# Editing a minibinder against a Deinococcus VOC domain-containing protein

Our target, a VOC domain-containing protein from Deinococcus, has this sequence: MSDAARIGTVIVLTRDVKASRAFYADLLGLPVLSDEFGMVTLDAGVPLLLHPAETPQASRGSVNLQFTVPDVDDLTRRIAQAGLTILTPPRDMEYGVREAEVLDPDGHAVFLAQPL

Our starting point is a 93-residue minibinder: SPPLTTAYIEIEKPEGEEDEEEEIEFEHTNDSDKDLDKVEQLLIKFDDEWVLTPFKKDKQKGGDIIYDSDSLEIKLIKIKDNDITLRVKRKKQ

This is the structural model for those sequences.
């Protein structure tokens, strides 16, 4: 048995839990585990907690989430149609994925990677 | 850097254009959901190709090539009200 630490929960601070839920659950397709007390928890392989905050500081350039997605082109189209920012549209990368970079509703950078 | 106001334009090739190796050239008009006076870039999807290119209405004129690569040329034809007309040329491979 390993005594190593493990990621237990990833916490996304959000100014608008409903908008954040629309991004992570409706657009990215993460199953909702709970929606109570003004917080939403999603299944991202580990719990992803959408936690209300009045002035969240956006994560970018330091530590960012990368989601594996089945169709990055279709997802990027839907994100663009929802009025969210596409920083880098989908392209094939040397390391074997087709990848896009977007901003979530709070300006957190999120990578979307489709295995090639 | 702060997000730029982006108009999204999805372009489908004309019906009957099945030979991907041949050059095709056509015009596409998009009724923009964004106020083109405020747009700072275009995000354009044509088939499987994505283009993200700077665009400022007051800096552009008809005939300007707004994107040019080995495979694709996009030219601004005109803007009328909030409709943008682009000429799309997929180059011979």
């Amino acid at each position: 048995m390993s005594d190593a630490a493990r990621i237990g929960t990833v916490i996304v601070l959000t100014r608008d839990v409903k908008a954040s839920r629309a991004f992570y659950a409706d657009l990215l397709g993460l199953p909702v585990l709970s929606d109570e007390f003004g917080m939403v928890t999603l299944d991202a392989g580990v719990p992803l907690l959408l936690h209300p905050a009045e002035t969240p500081q956006a994560s970018r350039g330091s530590v960012n989430l990368q989601f594996t997605v089945p169709d990055v082109d279709d997802l990027t189209r839907r994100i663009a149609q929802a009025g969210l920012t596409i920083l880098t549209p989908p392209r094939d990368m040397e390391y074997g994925v087709r990848e896009a970079e977007v901003l979530d509703p709070d300006g957190h950078a999120v990578f979307l990677a489709q295995p090639l | 850097s702060p997000p730029l106001t982006t108009a999204y334009i999805e372009i489908e090739k004309p019906e009957g254009e099945e030979d991907e190796e041949e050059e095709i050239e056509f015009e596409h008009t998009n009724d923009s959901d964004k106020d083109l006076d405020k747009v700072e870039q275009l995000l354009i999807k044509f088939d499987d190709e994505w283009v993200l290119t700077p665009f400022k209405k007051d800096k552009q004129k008809g005939g300007d090539i707004i994107y040019d690569s080995d495979s694709l040329e996009i030219k601004l034809i005109k803007i009328k009200d909030n409709d943008i007309t682009l000429r799309v040329k997929r180059k011979k491979q």

The site spans a target helix carrying D73, T76, R77, A80 and Q81, the loop from T85 to P90, and strand residues R98 and L103. On the binder, W50 lies between helix and loop, L43 and L52 meet the loop, Y8 and E10 face the helix, and P3 reaches the target's T85 and L103.

Every structure and every effect on binding here is computed, not measured. A script chooses the edits to the binder, and we compare each design with the incumbent, the best so far.

## Design 1: L43E and D48Q

When L43E and D48Q are applied, contact with the target should weaken sharply. Binder L43, on strand 3, rests against the target's I86 and P89, while the backbone of binder loop residue D48 hydrogen-bonds to target R98. The edited binder has no reliable placement. A charge against that greasy patch is a plausible cause, but we cannot separate the edits.

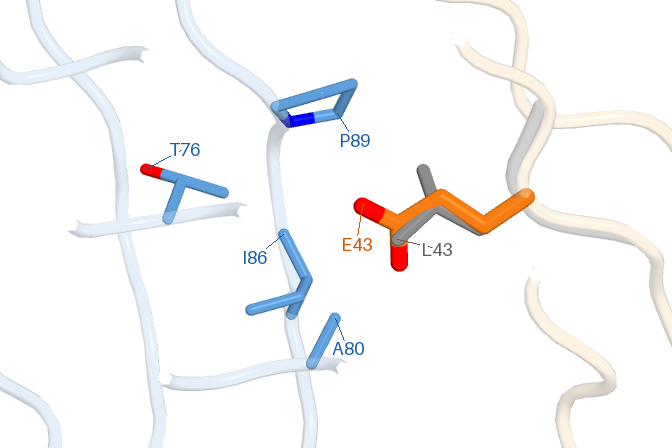
L43E, overlaid on the earlier pose, with the old side chain in gray, the new one in orange and target T76, A80, I86 and P89 in blue. Each close-up shows one of several predicted models, with close polar atoms joined by dashes; the text goes by what most predictions agree on, which may be fewer bonds.

## Design 2: L43K and D48L

L43K with D48L likely disfavors complex formation, and heavily. Again the binder cannot be placed with confidence. Neither charge at 43 has fared well, which fits a hydrocarbon surface offering no compensation for the water a charged group sheds. However, both designs also remove the binder's D48, whose acid may suit the nearby target R98.

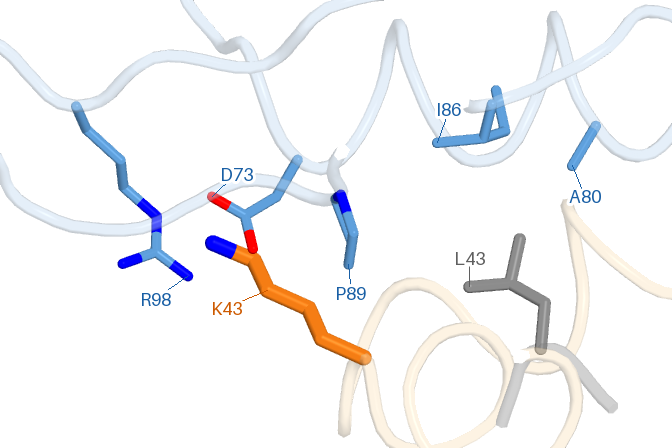
L43K, overlaid on the earlier pose, with target D73, A80, I86, P89 and R98.

## Design 3: W50P

A first look at W50P: it seems, by prediction, to hurt binding badly. On binder strand 4, W50 hydrogen-bonds to target D73 and spreads across D73, T76, R77, P89 and P90. With proline, no trustworthy pose emerges. Proline lacks both the broad ring and its hydrogen-bond donor, and it may disrupt the strand too.

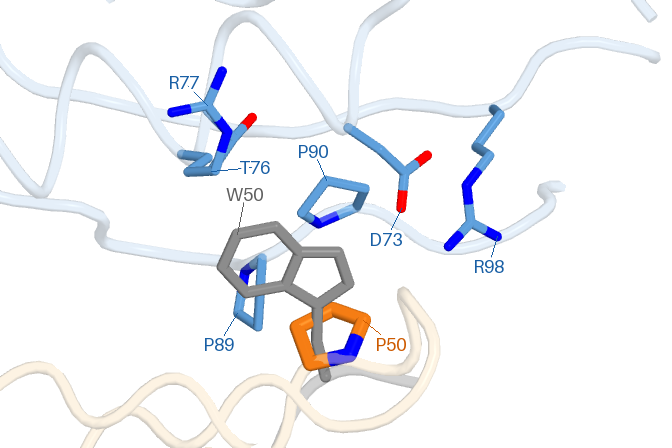
W50P, overlaid on the earlier pose, with target D73, T76, R77, P89, P90 and R98.

## Design 4: L43F and L52E

Now L43F and L52E, and the predicted hold on the target is much looser. Both binder leucines touch target P89, with L52 arriving from strand 4. The new complex is too uncertain to read. Phenylalanine may be too bulky, or glutamate too polar for that proline ring. The starting design remains the incumbent.

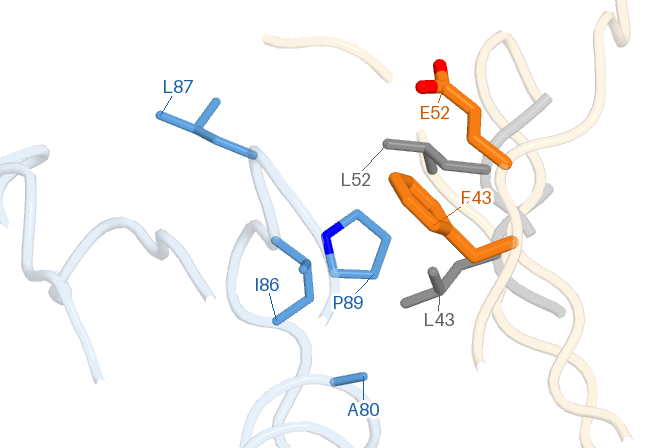
L43F and L52E, overlaid on the earlier pose, with target A80, I86, L87 and P89.

## Design 5: K45L

With K45L applied, contact with the target should strengthen considerably. The lysine, on binder strand 3, has no lasting contact, whereas leucine leans on target R77. Arginine has a hydrocarbon stem that leucine can cover, and removing a positive charge nearby may also help.

Binder E10 gains a hydrogen bond to target Q81. The binder gives up its D48 bond to target R98 and some W50 packing against target D73, so those appear expendable. We carry K45L forward in the new incumbent.

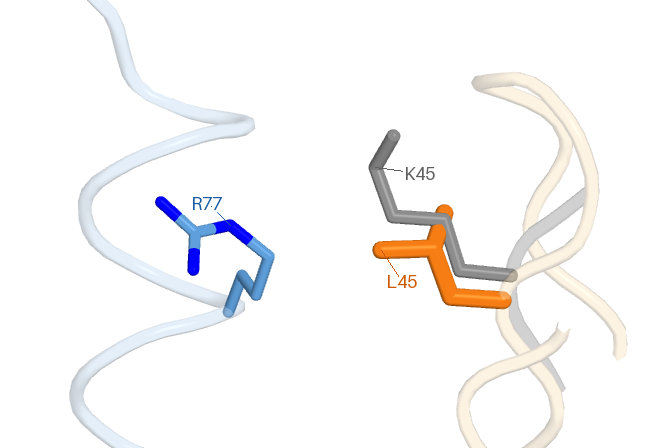
K45L with target R77.

## Design 6: P3L

P3L likely disfavors complex formation. In the binder's N-terminal loop, proline touches target T85 and L103. Leucine keeps L103 but trades T85 for R60. That exchange, or the loss of proline's stiffness, may be the cost in this pose. The incumbent stays.

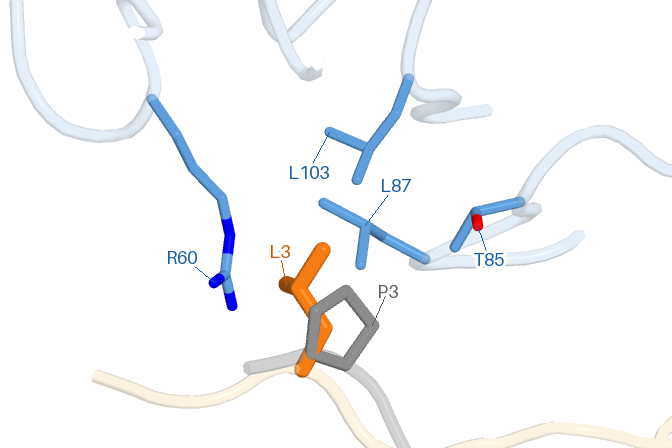
P3L with target R60, T85, L87 and L103.

## Design 7: P3L and F26I

Next, P3L with F26I: the pair seems to help predicted binding. The pose shifts, and binder L3 now meets target L103 and G107. Binder L4 settles against target T85 and makes a backbone hydrogen bond to it, while binder T6 reaches target A80. In exchange, binder E10 leaves target R77 and Q81, and binder L43 leaves target I86.

Only F26I separates this from design 6, yet position 26, on binder strand 2, makes no regular target contact with either side chain. Its influence is presumably indirect, perhaps through the binder's own packing. Both edits join the incumbent.

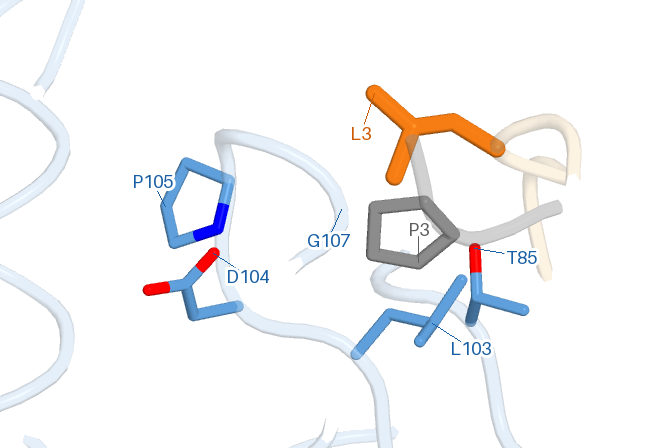
P3L, with the old binder overlaid on the new pose, beside target T85, L103, D104, P105 and G107.

## Design 8: E21D and Y67S

The edits are E21D and Y67S, and the modelled grip is tighter. Binder position 21 is in a loop and 67 is on strand 5. Neither engages the target before or after, so the contacts do not explain the gain. We keep both, and this becomes the incumbent.

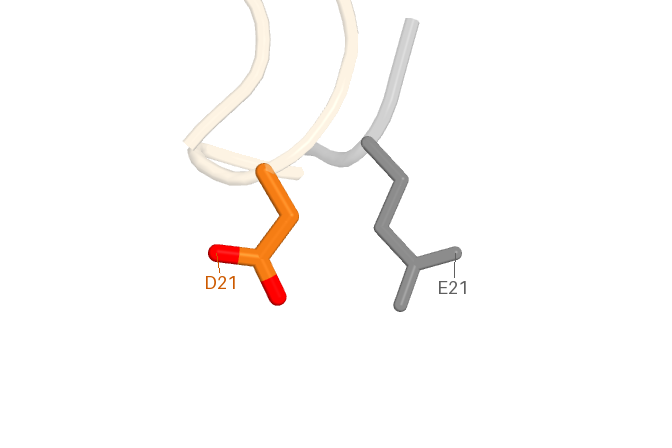
E21D, with the old binder overlaid on the new pose and no target residue near enough to draw.

## Design 9: E27D and K75E

When E27D and K75E are applied, contact with the target should persist about unchanged. These binder positions, on strands 2 and 6, stay clear of the interface. Binder S1 picks up a hydrogen bond to target R60, to no evident benefit. Neither edit is kept.

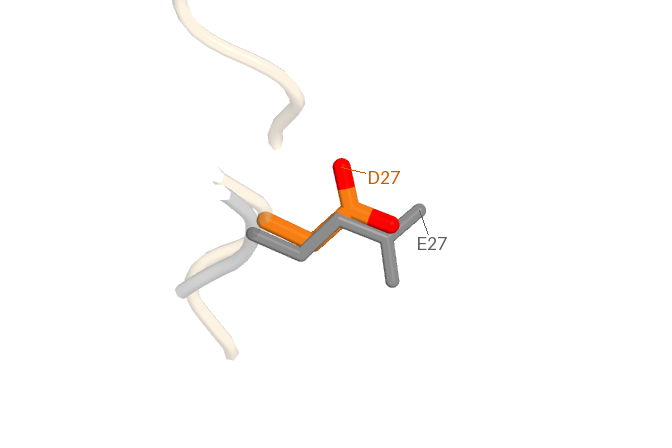
E27D, with no target residue near enough to draw.

## Design 10: T6V and Y8F

T6V with Y8F likely works strongly against complex formation. Each removes a hydroxyl from binder strand 1. In the incumbent, T6 touches target A80 and G83, pairs backbone to backbone with G83, and hydrogen-bonds to the backbone of L84. Valine, though similar in shape, keeps none of this. The ring at binder position 8 retains target A80 and Q81 but loses R77.

The pose slides: binder L4 releases target T85, and binder E10 returns to target R77 and Q81, much as before design 7. Threonine's hydroxyl may anchor the newer pose, although Y8F could share the blame.

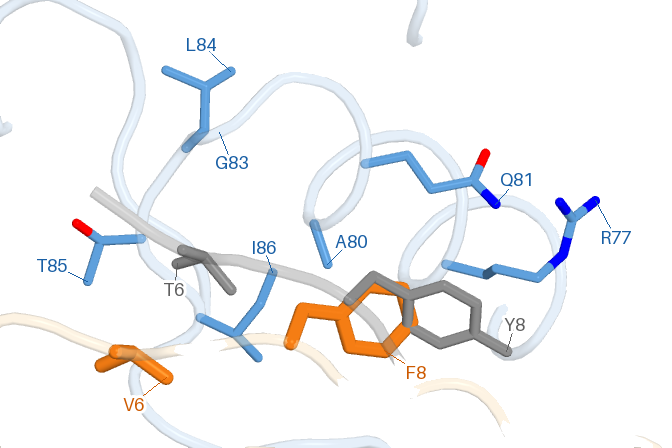
Y8F and T6V with target R77, A80, Q81, G83, L84, T85 and I86.

## Design 11: E27D

Consider E27D alone: it seems to hurt binding severely in the prediction. Neither acid at binder position 27 holds the target, yet the pose moves. Binder L3 swaps target G107 for R60, binder L4 loses target T85, and binder E10 goes back to target R77 and Q81.

Local contacts offer no explanation, and the same edit is tolerated alongside K75E in design 9. The computed pose may simply be delicately balanced.

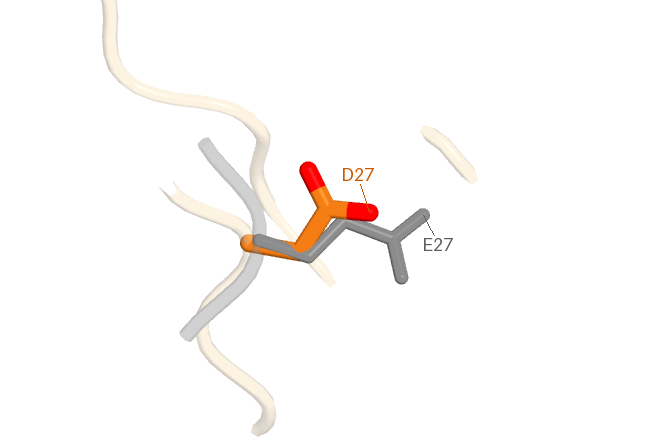
E27D, with no target residue close enough to show.

## Design 12: P2G

With P2G, the expected hold is neither tighter nor looser. Binder P2, in the N-terminal loop, lies against target L103. Glycine only grazes T85 and L103, while binder L3 adds a contact with target P105. That may offset the loss, or P2 may contribute little. We keep the incumbent.

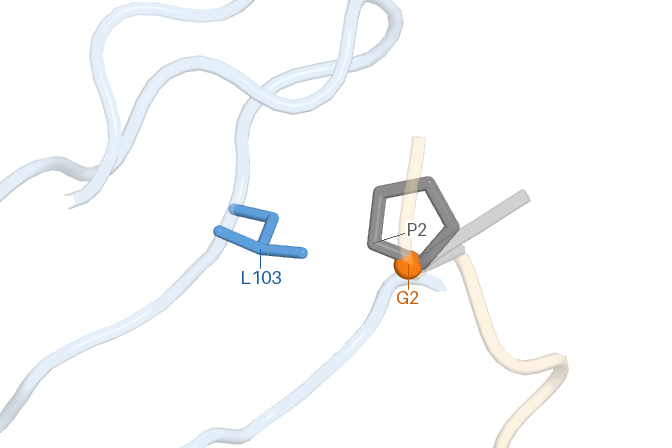
P2G with target L103.

## Design 13: Q60N

When Q60N is applied, contact with the target should stay much the same. The edit shortens an amide side chain in a binder loop, with no sustained target contact either way. The incumbent is unchanged.

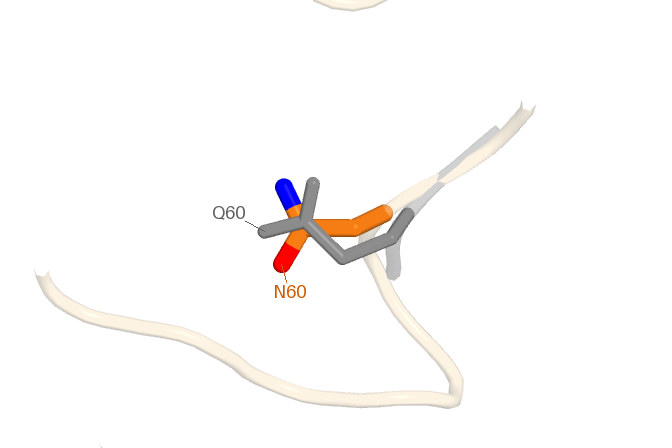
Q60N, with no target residue near enough to draw.

## Design 14: L3P and D48G

L3P with D48G likely disfavors complex formation. Restoring proline at binder position 3 keeps target L103 but loses G107, and binder L4 stops resting on target T85. New hydrogen bonds from binder S1 to target R60 do not make up for it.

Leucine's reach may suit the present pose better. Binder position 48 is now off the interface, but glycine could loosen its loop, so the cause stays open.

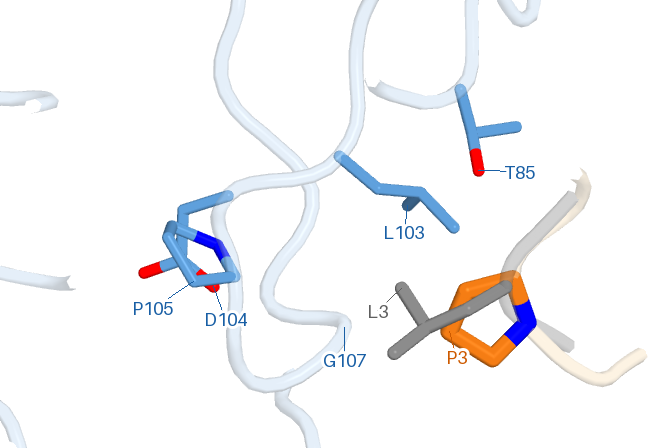
L3P with target T85, L103, D104, P105 and G107.

## Design 15: L3H and W50F

On to L3H with W50F: predicted binding seems to suffer greatly. Binder H3 touches target D106 and G107 and hydrogen-bonds to the G107 backbone, but abandons L103. Binder F50 still meets target D73, P89 and P90, yet loses R77 and the hydrogen bond to D73. Binder L43 also leaves target P89.

Phenylalanine is smaller than tryptophan and has no ring NH, so being aromatic may not suffice, though the histidine could also be responsible.

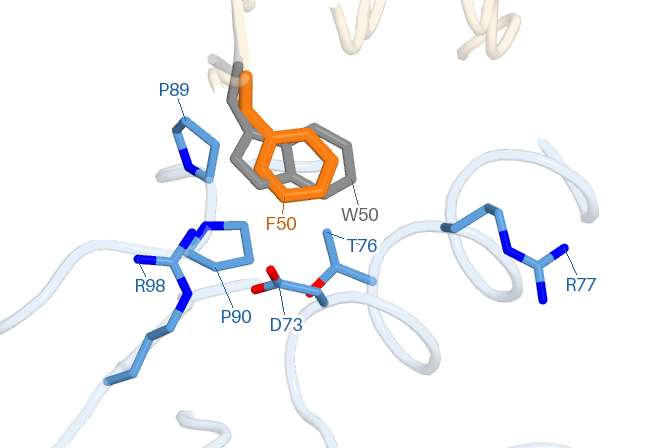
W50F with target D73, T76, R77, P89, P90 and R98.

## Design 16: Q41M and L43Q

Here we have Q41M and L43Q, and the computed hold is far looser. On binder strand 3, Q41 hydrogen-bonds to the backbone of target I86, and L43 now sits against target A80 and P89. The edited binder finds no convincing position. Methionine cannot replace the amide's bond, and glutamine brings polarity to a nonpolar patch. Either could matter.

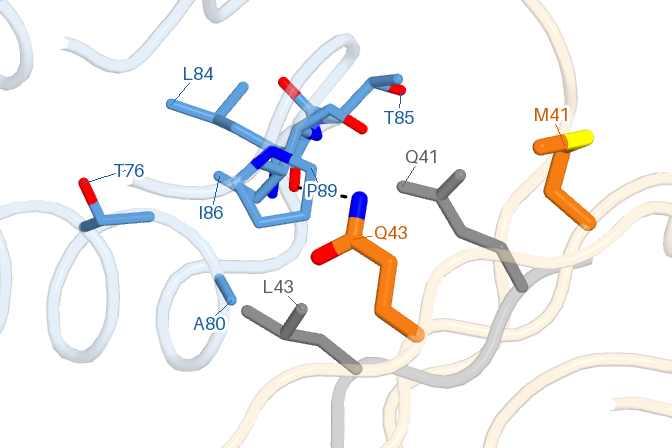
L43Q and Q41M, with target T76, A80, L84, T85, I86 and P89.

## Design 17: Q41E and W50Q

When Q41E and W50Q are applied, contact with the target should weaken greatly. The binder adopts a different pose. Its E41 forms a salt bridge with target R77 in place of the bond to I86. Its Q50 leaves the tryptophan's site, touching target T85 and hydrogen-bonding to the backbones of L84 and I86. These attractive-looking polar contacts apparently cannot replace the original arrangement, with its broad buried ring.

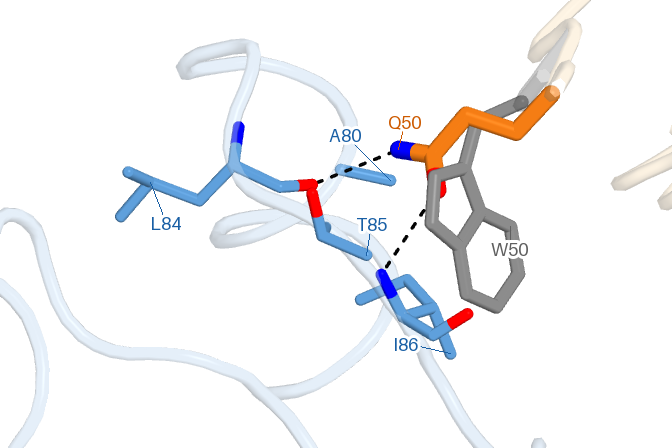
W50Q, with the old binder overlaid on the new pose, beside target A80, L84, T85 and I86.

## Design 18: L4M and L52F

L4M with L52F likely disfavors complex formation by a wide margin. Binder L4's contacts with target T85 vanish with methionine. Binder L52 fits against target I86 and P89, whereas phenylalanine merely brushes I86, L87 and P89.

The pose shifts too, parting binder L3 from target G107 and binder T6 from target A80 and G83. Both edits are hydrophobic, which suggests that shape matters at one position or both.

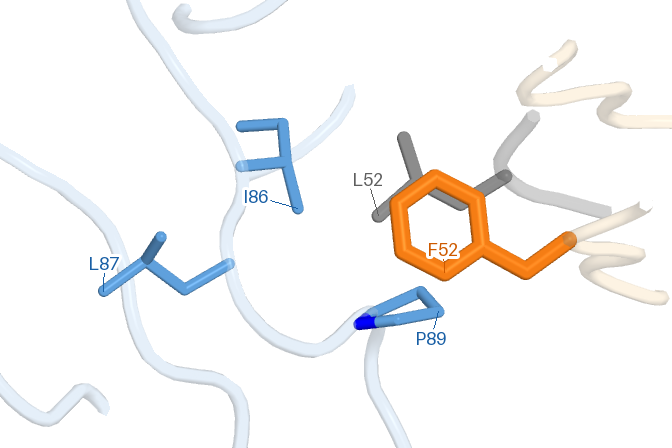
L52F with target I86, L87 and P89.

## Design 19: K75E

A look at K75E alone: it seems binding-neutral in the prediction. The charge reversal on binder strand 6 makes no direct contact. Binder L4 gains a backbone-to-backbone hydrogen bond with target T85, without a clear payoff. The incumbent stands.

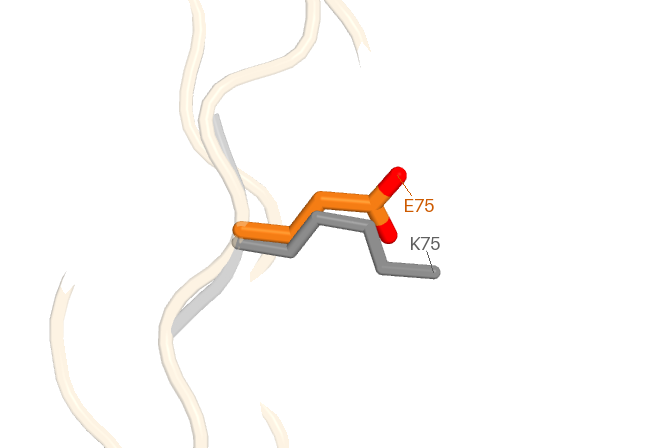
K75E, with no target residue near enough to draw.

## What this target wants

The best design overall is design 8, carrying P3L, E21D, F26I, K45L and Y67S. Its modelled interface is confident, and its predicted binding is far better than the start's.

Its sequence is: SPLLTTAYIEIEKPEGEEDEDEEIEIEHTNDSDKDLDKVEQLLILFDDEWVLTPFKKDKQKGGDIISDSDSLEIKLIKIKDNDITLRVKRKKQ

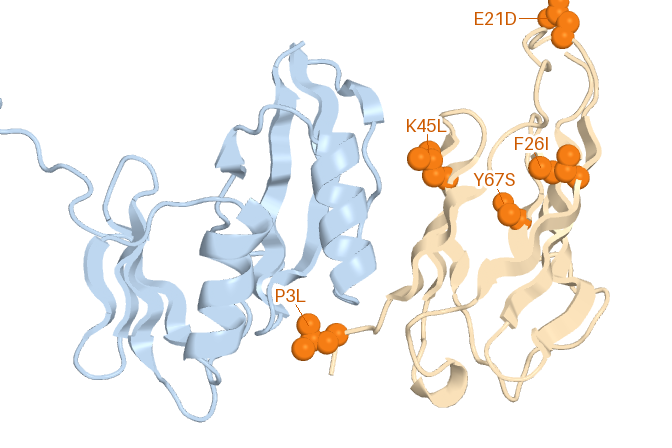
The final complex, with the target in pale blue, the binder in pale orange and side chains that differ from the start as orange spheres.

The predictions favor a nonpolar center: binder L43 against target A80 and P89, binder L52 against target I86 and P89, and binder W50 covering target R77, P89 and P90 while hydrogen-bonding to D73. They also favor leucine over lysine at binder position 45, although its contact with target R77 does not persist in the final model.

Around that center, they favor polar groups that meet the target's backbone: binder T6 at target G83 and L84, and binder Q41 at target I86. Binder K34 similarly reaches the backbone of target Q81, though no edit tests it. Binder Y8 covers the target helix. At the N-terminus, binder L4 holds target T85, and binder L3 lies against target L103 and G107, a leucine favored only in the company of F26I.

The predictions argue against replacing W50, putting polar or bulkier side chains at 43 and 52, or stripping the hydrogen-bonding groups from 6 and 41. Apart from W50P, that evidence comes from paired edits, so individual blame is uncertain. Finally, they favor checking the whole pose after any edit, since a distant change can move it and a new hydrogen bond need not improve it.